The YwqK antitoxin of Corallococcus presents a binder with a mixed chemical problem. Its site lies largely on β-strands, where aliphatic and aromatic side chains sit among glutamates and arginines, so a partner must cover nonpolar surface without stranding charges away from water. The binder here is a nanobody, and both chains are numbered sequentially.

Target sequence: MRLKTYDDLTWEAEQVFLHDVPFTGSIYVESSSGVPIEETFYVDGLRQGPERTWHESGLLAEEVFYWRNRWHGTSRAWLADGTMIEDCVYLHGVCVVERRWSHSGQLKKDWRSSPDDPAFDLIARIREADGDGPPIDW

Starting nanobody: EVQLVESGGGLVQPGRSLTLSCAASGFTSRIGVMGWYRQAPGKQRELVAAIGSVLTRYADSVKGRFTISRDNAKNSIYLQMNSLRPEDTALYYCAREKQPGDPDNLVWGQGTQVTVSS

Predicted starting complex, target first:
């Protein structure tokens, strides 16, 4: 199910409902010309799958992936001309790979986490509570 | 450095309007929930309004009077406050999720004072 945002959707405790039922599908916002400019995917009222935004040109501006309301997978951003400026990987809300470029294409950040990062204790607790989510190759 | 800068507060008479603005800088993504919170003296900080990519949410006490909006090109949010009441008097904070989906890990602005008094 794909919905345009409207009054029948409610947002309670970080969970989205359609007529008191947790929503599964996508919700989008259109520009004045009727093309989508933002879209978010949900499973059982939780953000799960992609969230996308577009430039006025129609090219993708940002794309992030969710598992149960947390960023999980890739997070990417582009300039209006399609030039990538951000390419990151998240595990259960924790950034583990971060690559960023200047608007002229110069690499500004290229960082990767290590196995001994204390953040992996938090990741393990979230996996235990919420499930593993899709495997992420990083 | 991540930063949220609020503006637009002031002293107004009951029944009047104000618009608050919050400009965000230094964040790595424009995706994420942003919002307005307020704290009156001796009270706990409370959510006033929040805006994600596709949905908005309001505290019951402000529904129909306040409107949150977002300008992604300027990485800014706004709060239009109409029909102001003395009980709206508070320090108003802009906040943003440091990581999407984590409302317990917010970045805060320094706040802007709104005083509604005759």
């Amino acid at each position: 199910m794909r919905l345009k945002t409207y009054d029948d959707l409610t947002w309670e405790a970080e969970q989205v409902f359609l007529h008191d039922v947790p929503f599964t599908g996508s919700i989008y916002v259109e520009s004045s010309s009727g093309v989508p400019i933002e879209e978010t995917f949900y499973v059982d009222g939780l953000r799960q799958g992609p969230e996308r935004t577009w430039h006025e040109s129609g090219l993708l501006a940002e794309e992030v992936f969710y598992w149960r309301n947390r960023w999980h997978g890739t997070s990417r951003a582009w300039l209006a001309d399609g030039t990538m400026i951000e390419d990151c990987v998240y595990l259960h809300g924790v950034c583990v790979v971060e690559r960023r470029w200047s608007h002229s294409g110069q690499l500004k950040k290229d960082w990767r986490s290590s196995p001994d990062d204390p953040a992996f204790d938090l990741i393990a607790r979230i996996r235990e509570a919420d499930g593993d989510g899709p495997p992420i190759d990083w | 450095e991540v930063q949220l800068v609020e503006s637009g507060g002031g002293l107004v008479q009951p029944g009047r309007s104000l618009t608050l603005s919050c400009a965000a800088s230094g964040f790595t993504s424009r995706i994420g929930v942003m919002g307005w919170y307020r704290q009156a003296p001796g009270k706990q900080r409370e959510l006033v309004a929040a805006i994600g990519s596709v949905l908005t949410r309001y505290a019951d006490s402000v529904k129909g009077r306040f409107t949150i909006s977002r300008d992604n090109a300027k990485n800014s949010i706004y709060l239009q406050m109409n029909s102001l009441r003395p009980e709206d008097t508070a320090l108003y904070y802009c906040a943003r999720e440091k990581q999407p989906g984590d409302p317990d890990n917010l970045v805060w602005g320094q706040g802007t004072q709104v005083t509604v008094s005759s």

However plausible, the structures and binding effects described here are predictions, not measurements.

At the outset, the binder's CDR1 lies against target T53, E62 and W71. CDR2 covers target L9, W11, V16, I27 and V29, while CDR3 reaches target E14, Y66 and W71. Each round modifies the parent, the best design so far, and is judged against it.

The first round pairs R30I in CDR1 with R57K in CDR2, and the model says the interface strengthens. Binder I30 keeps the backbone hydrogen bond to target E62 and adds packing against T53, while K57 rests on target W11 as the arginine did. Binder S29 loses touch with target W71. The added packing may explain the gain, but neither replacement is tested alone. Both are carried forward.

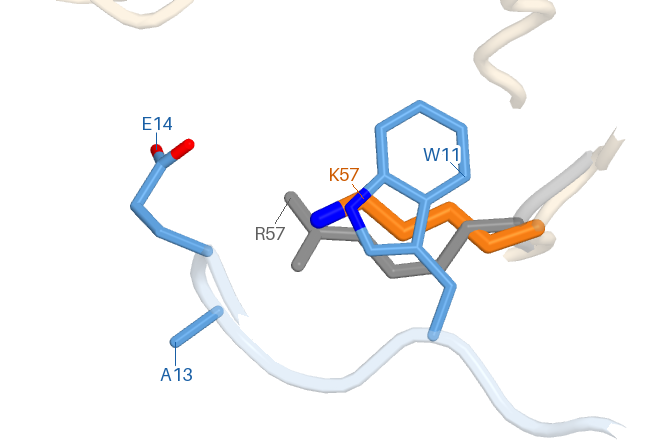
R57K beside target W11, A13 and E14, with the old side chain gray, the new one orange and target residues blue. The close-ups each come from a single predicted structure, whose polar contacts are dashed; some don't hold up in repeat predictions, and the text doesn't count them.

For the I31M variant, we would expect weaker binding than the parent's. In CDR1, isoleucine fits against target E51, T53, E62, V64 and W71. Methionine gives up T53 and reaches target R52 and E63, which suggests that a longer, flexible chain is a poor trade for a compact, branched one. I31 stays.

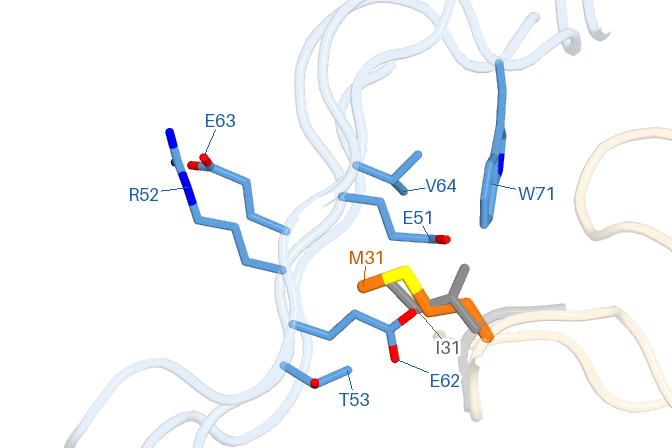
I31M among target E51, R52, T53, E62, E63, V64 and W71.

Carrying I30L and L55H, the nanobody is predicted to bind far more weakly, and it cannot be placed reliably on the target. In the parent, I30 touches target T53, and L55 in CDR2 lies on target L9, W11 and V16. A polar imidazole on that oily patch is a plausible cause, though the two replacements cannot be separated. Neither is kept.

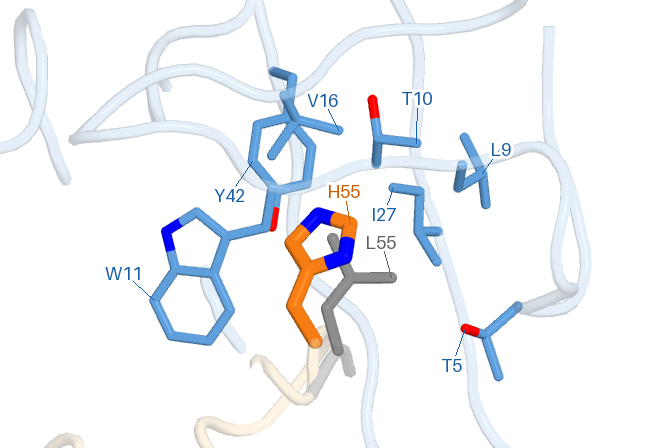
L55H, laid onto the parent's pose, near target L9, W11 and V16.

Under S29H and K57Y, the modelled interface becomes weaker. Histidine keeps the serine's hydrogen bond to target E62, adds another to E86 and leans on W71, while tyrosine takes over the lysine's contact with target W11. These apparently richer contacts do not explain the loss, and the parent stands.

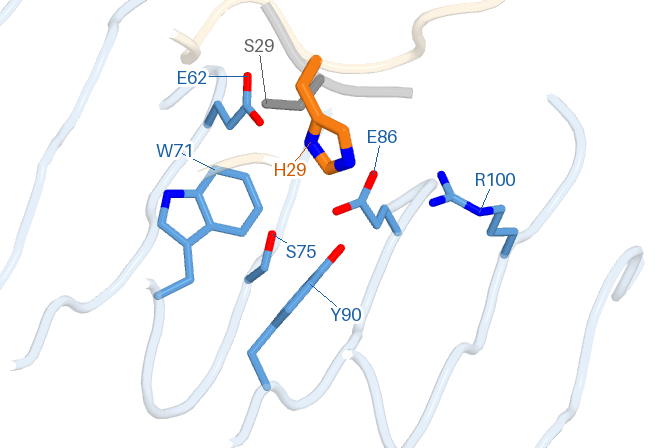
S29H with target E62, W71, E86 and their neighbours.

With L55I, the nanobody is expected to bind less readily. Leucine's fit against target L9, W11 and V16 gives way to an uncertain pose. Since the two isomers are similarly hydrophobic, the patch probably discriminates by shape, disfavoring a branch next to the backbone. L55 is retained.

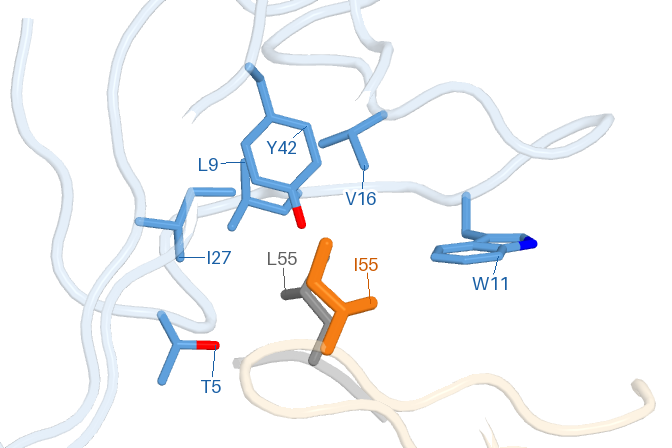
L55I beside target L9, W11, V16 and I27.

According to the model, V54I weakens the interface. This CDR2 valine nestles against target I27, V29, E38, E39, T40 and Y42, with a backbone hydrogen bond to T5. Isoleucine keeps only I27 and V29 of these and picks up target Y6. Its binder neighbours S53 and L55 lose packing on target E38 and W11, respectively, as though the added bulk displaces the loop. A new hydrogen bond from binder T28 to target E86 does not compensate, and valine stays.

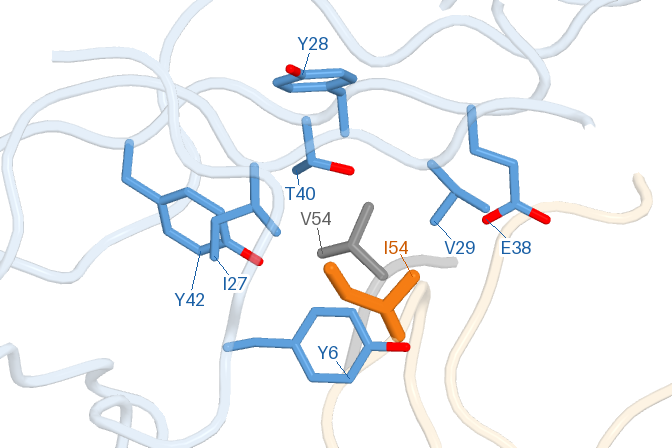
V54I among target Y6, I27, V29, E38, T40 and Y42.

For the variant with I31L and T56F, we would expect much weaker binding than the parent's. No dependable pose emerges. Leucine reshapes a side chain that lies closely against target E51, T53 and their neighbours, while phenylalanine enlarges a CDR2 residue that only grazes target W11. Either could be responsible, and both are dropped.

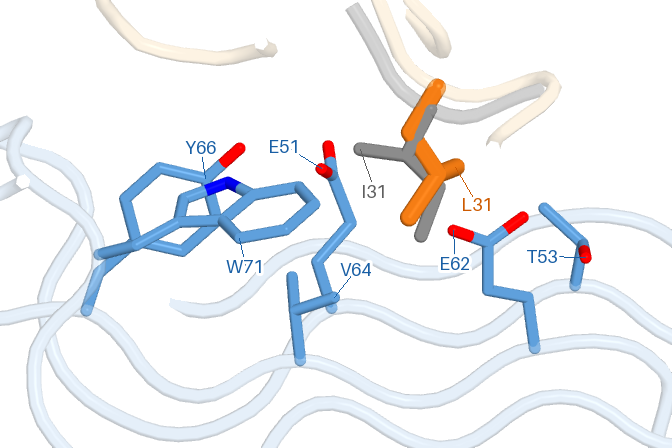
I31L facing target E51, T53, E62, V64, Y66 and W71.

Carrying T56L alone, the nanobody is predicted to be a far weaker binder, again without a settled pose. Threonine's glancing contact with target W11 cannot account for so large an effect. Its hydroxyl or β-branch may support the shape of CDR2, and it remains in place.

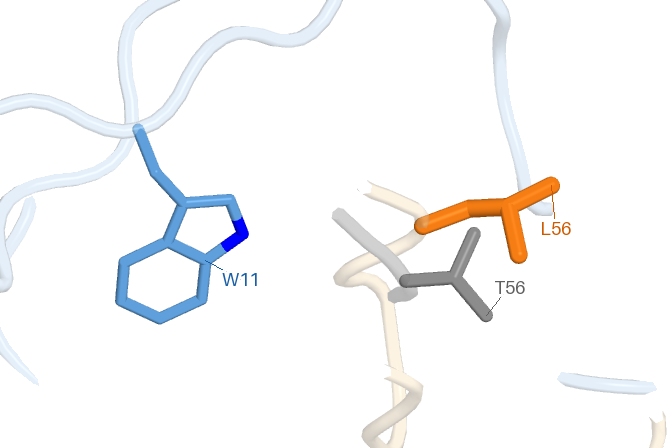
T56L next to target W11.

Under I31A, the computed interface becomes much weaker, and the binder's placement is uncertain. A lone methyl group presumably cannot fill the space that isoleucine occupies among target E51, T53, E62, V64 and W71. With both alanine and methionine faring worse, this position appears sensitive to size and shape. The parent is unchanged.

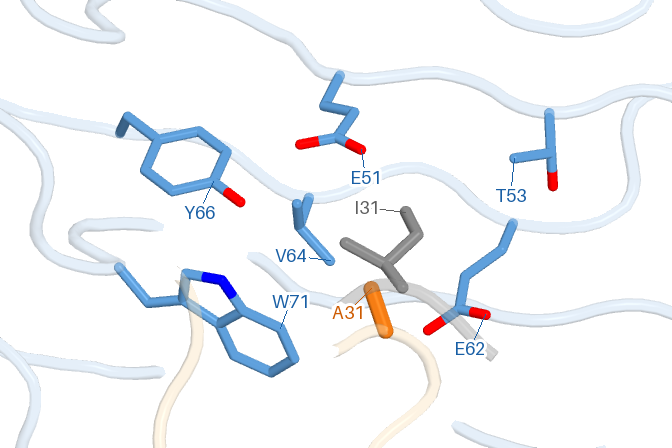
I31A, laid onto the parent's pose, with target E51, T53, E62, V64 and W71.

With G52R in CDR2, the nanobody is expected to bind far more readily. Glycine scarcely reaches target W11, whereas arginine lies against target W11 and R47 and hydrogen-bonds to Y42. Binder S53 switches its hydrogen bond from target E51 to E38, V54 gains contact with target Y6, and T28 loses its packing on target R100. Filling vacant space with a long, polar-tipped side chain seems to outweigh the nearby positive charge of target R47. This variant becomes the parent.

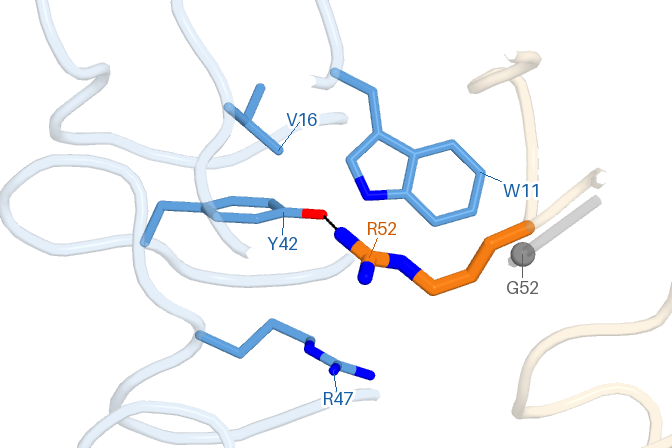
G52R among target W11, V16, Y42 and R47.

The model says P100E leaves the interface about as strong as before. In CDR3, proline's packing on target W71 is exchanged for a salt bridge to target R47, and binder Q99 gains packing and a hydrogen bond at the backbone of target G93. Lost packing and the cost of desolvating a carboxylate may cancel these gains. P100 is kept.

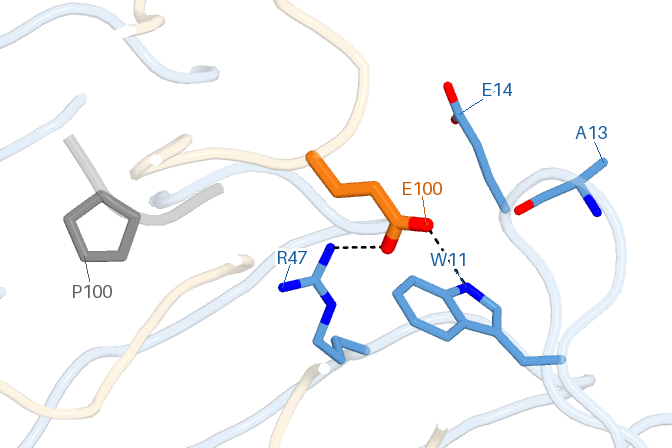
P100E, with the parent laid onto the new pose, near target W11, A13, E14 and R47.

For the I51V variant, we would expect binding on par with the parent's. Either side chain at this CDR2 position merely brushes target W11, so trimming a carbon probably takes little from the interface. The replacement is not adopted.

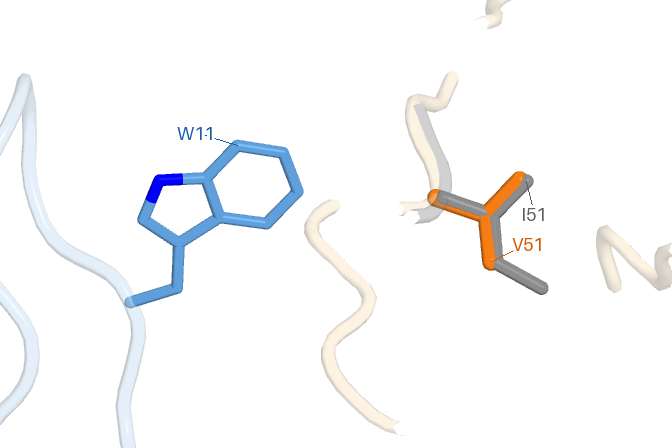
I51V near target W11.

Carrying R52M and S53M, the nanobody is predicted to be a weaker binder. M52 lies against target W11, Y42 and R47, and M53 against target I27, E38, E39 and T40, but the old side chains' hydrogen bonds to Y42 and E38 disappear. Binder N72 also loses its bond to target E38, and I30 its packing on target T53. Nonpolar contact apparently fails to repay the lost polar pairing, so R52 and S53 remain.

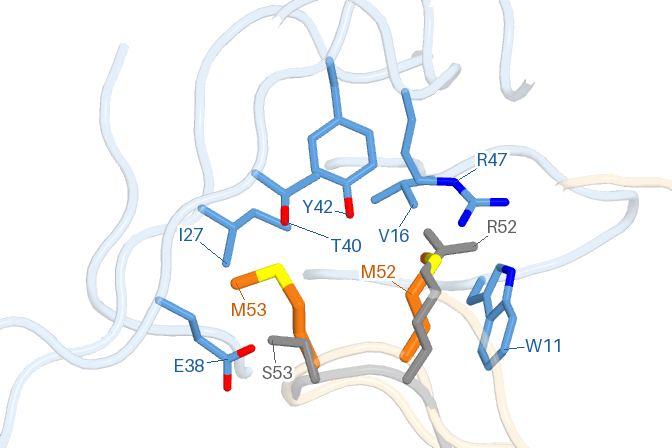
R52M and S53M with target W11, I27, E38, T40, Y42 and R47.

Under G32A, the modelled interface becomes stronger. Neither residue at this CDR1 position makes lasting contact with the target, so the effect is presumably indirect, perhaps through a less flexible backbone. Binder R52 gains a salt bridge to target E51. Binder S29 trades its hydrogen bond to target E62 for packing on W71, and I31 leaves target E62 and V64 for E38. Alanine is carried forward.

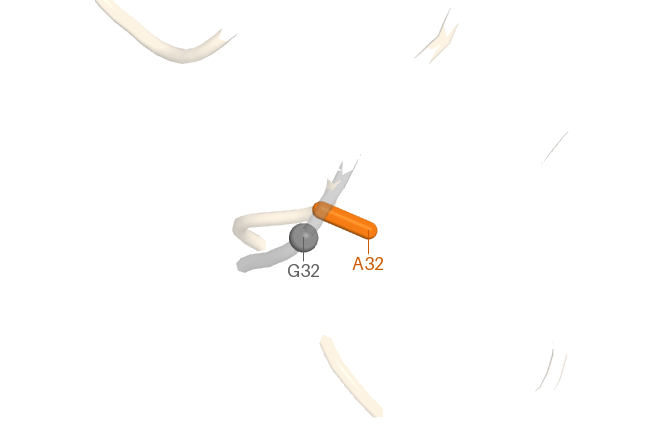
G32A, with no target residue close enough to be drawn.

With I30Y and L55R, the nanobody is expected to bind far less readily, and no trustworthy pose is found. Tyrosine puts a large ring where isoleucine meets target T53 and E62, and arginine brings a charge to the nonpolar patch of target L9, W11 and V16. The result fits the earlier sensitivity of position 55, but either replacement could contribute. Both are discarded.

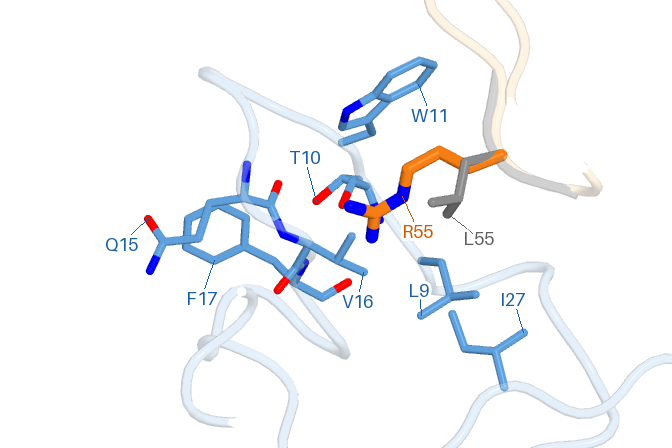
L55R, laid onto the parent's pose, near target L9, W11, V16 and I27.

The model says I31N with R52S greatly weakens the interface. Asparagine still touches target E51 and hydrogen-bonds to E62, but lacks isoleucine's packing on E38 and T53. Serine keeps contact with target W11 while forfeiting arginine's salt bridge to E51, hydrogen bond to Y66 and packing on R47. The pose shifts, and binder S53 bonds to target T40 and E51 instead of E38. Two anchors seem to be weakened at once, and the parent is retained.

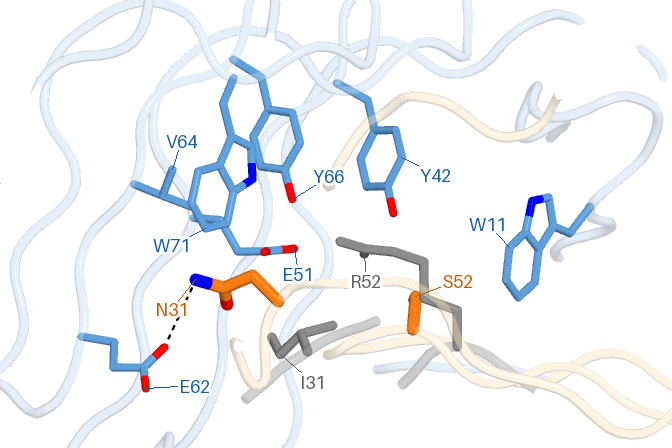
I31N and R52S among target W11, Y42, E51, E62, Y66 and W71.

The best design overall combines R30I, G32A, G52R and R57K. It is predicted to bind far better than the starting nanobody, with a confidently modelled interface.

Final nanobody: EVQLVESGGGLVQPGRSLTLSCAASGFTSIIAVMGWYRQAPGKQRELVAAIRSVLTKYADSVKGRFTISRDNAKNSIYLQMNSLRPEDTALYYCAREKQPGDPDNLVWGQGTQVTVSS

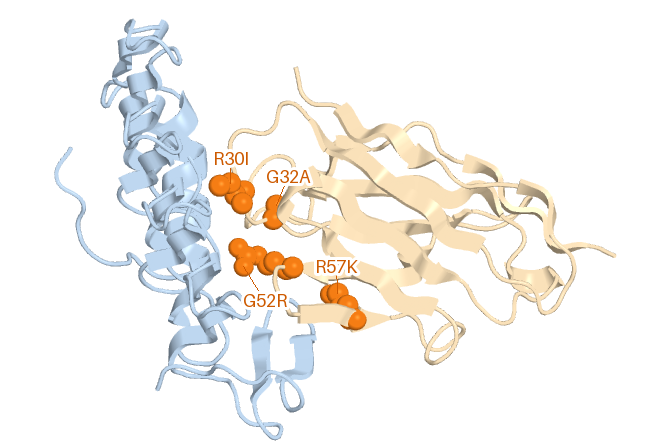
The whole final complex, with the target pale blue, the binder pale orange and the side chains that differ from the start as orange spheres.

For this target, the predictions favor closely fitted nonpolar side chains beside well-placed polar ones. In CDR1, that means isoleucine at 31 against target E51 and T53, with alanine at 32. I30 also packs on target T53, although its benefit is seen only together with K57. In CDR2, it means leucine at 55 on target L9, W11 and V16, valine at 54 and threonine at 56. The clearest gain comes from arginine at 52, which lies across target W11 and pairs with E51 and Y66, while binder S53 and framework residues R70 and N72 engage target E38.

The predictions disfavor shrinking or lengthening binder I31, enlarging V54 or T56, rebranching L55, and combinations that make position 55 polar or strip the polar groups from 52 and 53. Extra contacts alone are a poor guide, since a design can gain a hydrogen bond or salt bridge with no gain in predicted binding.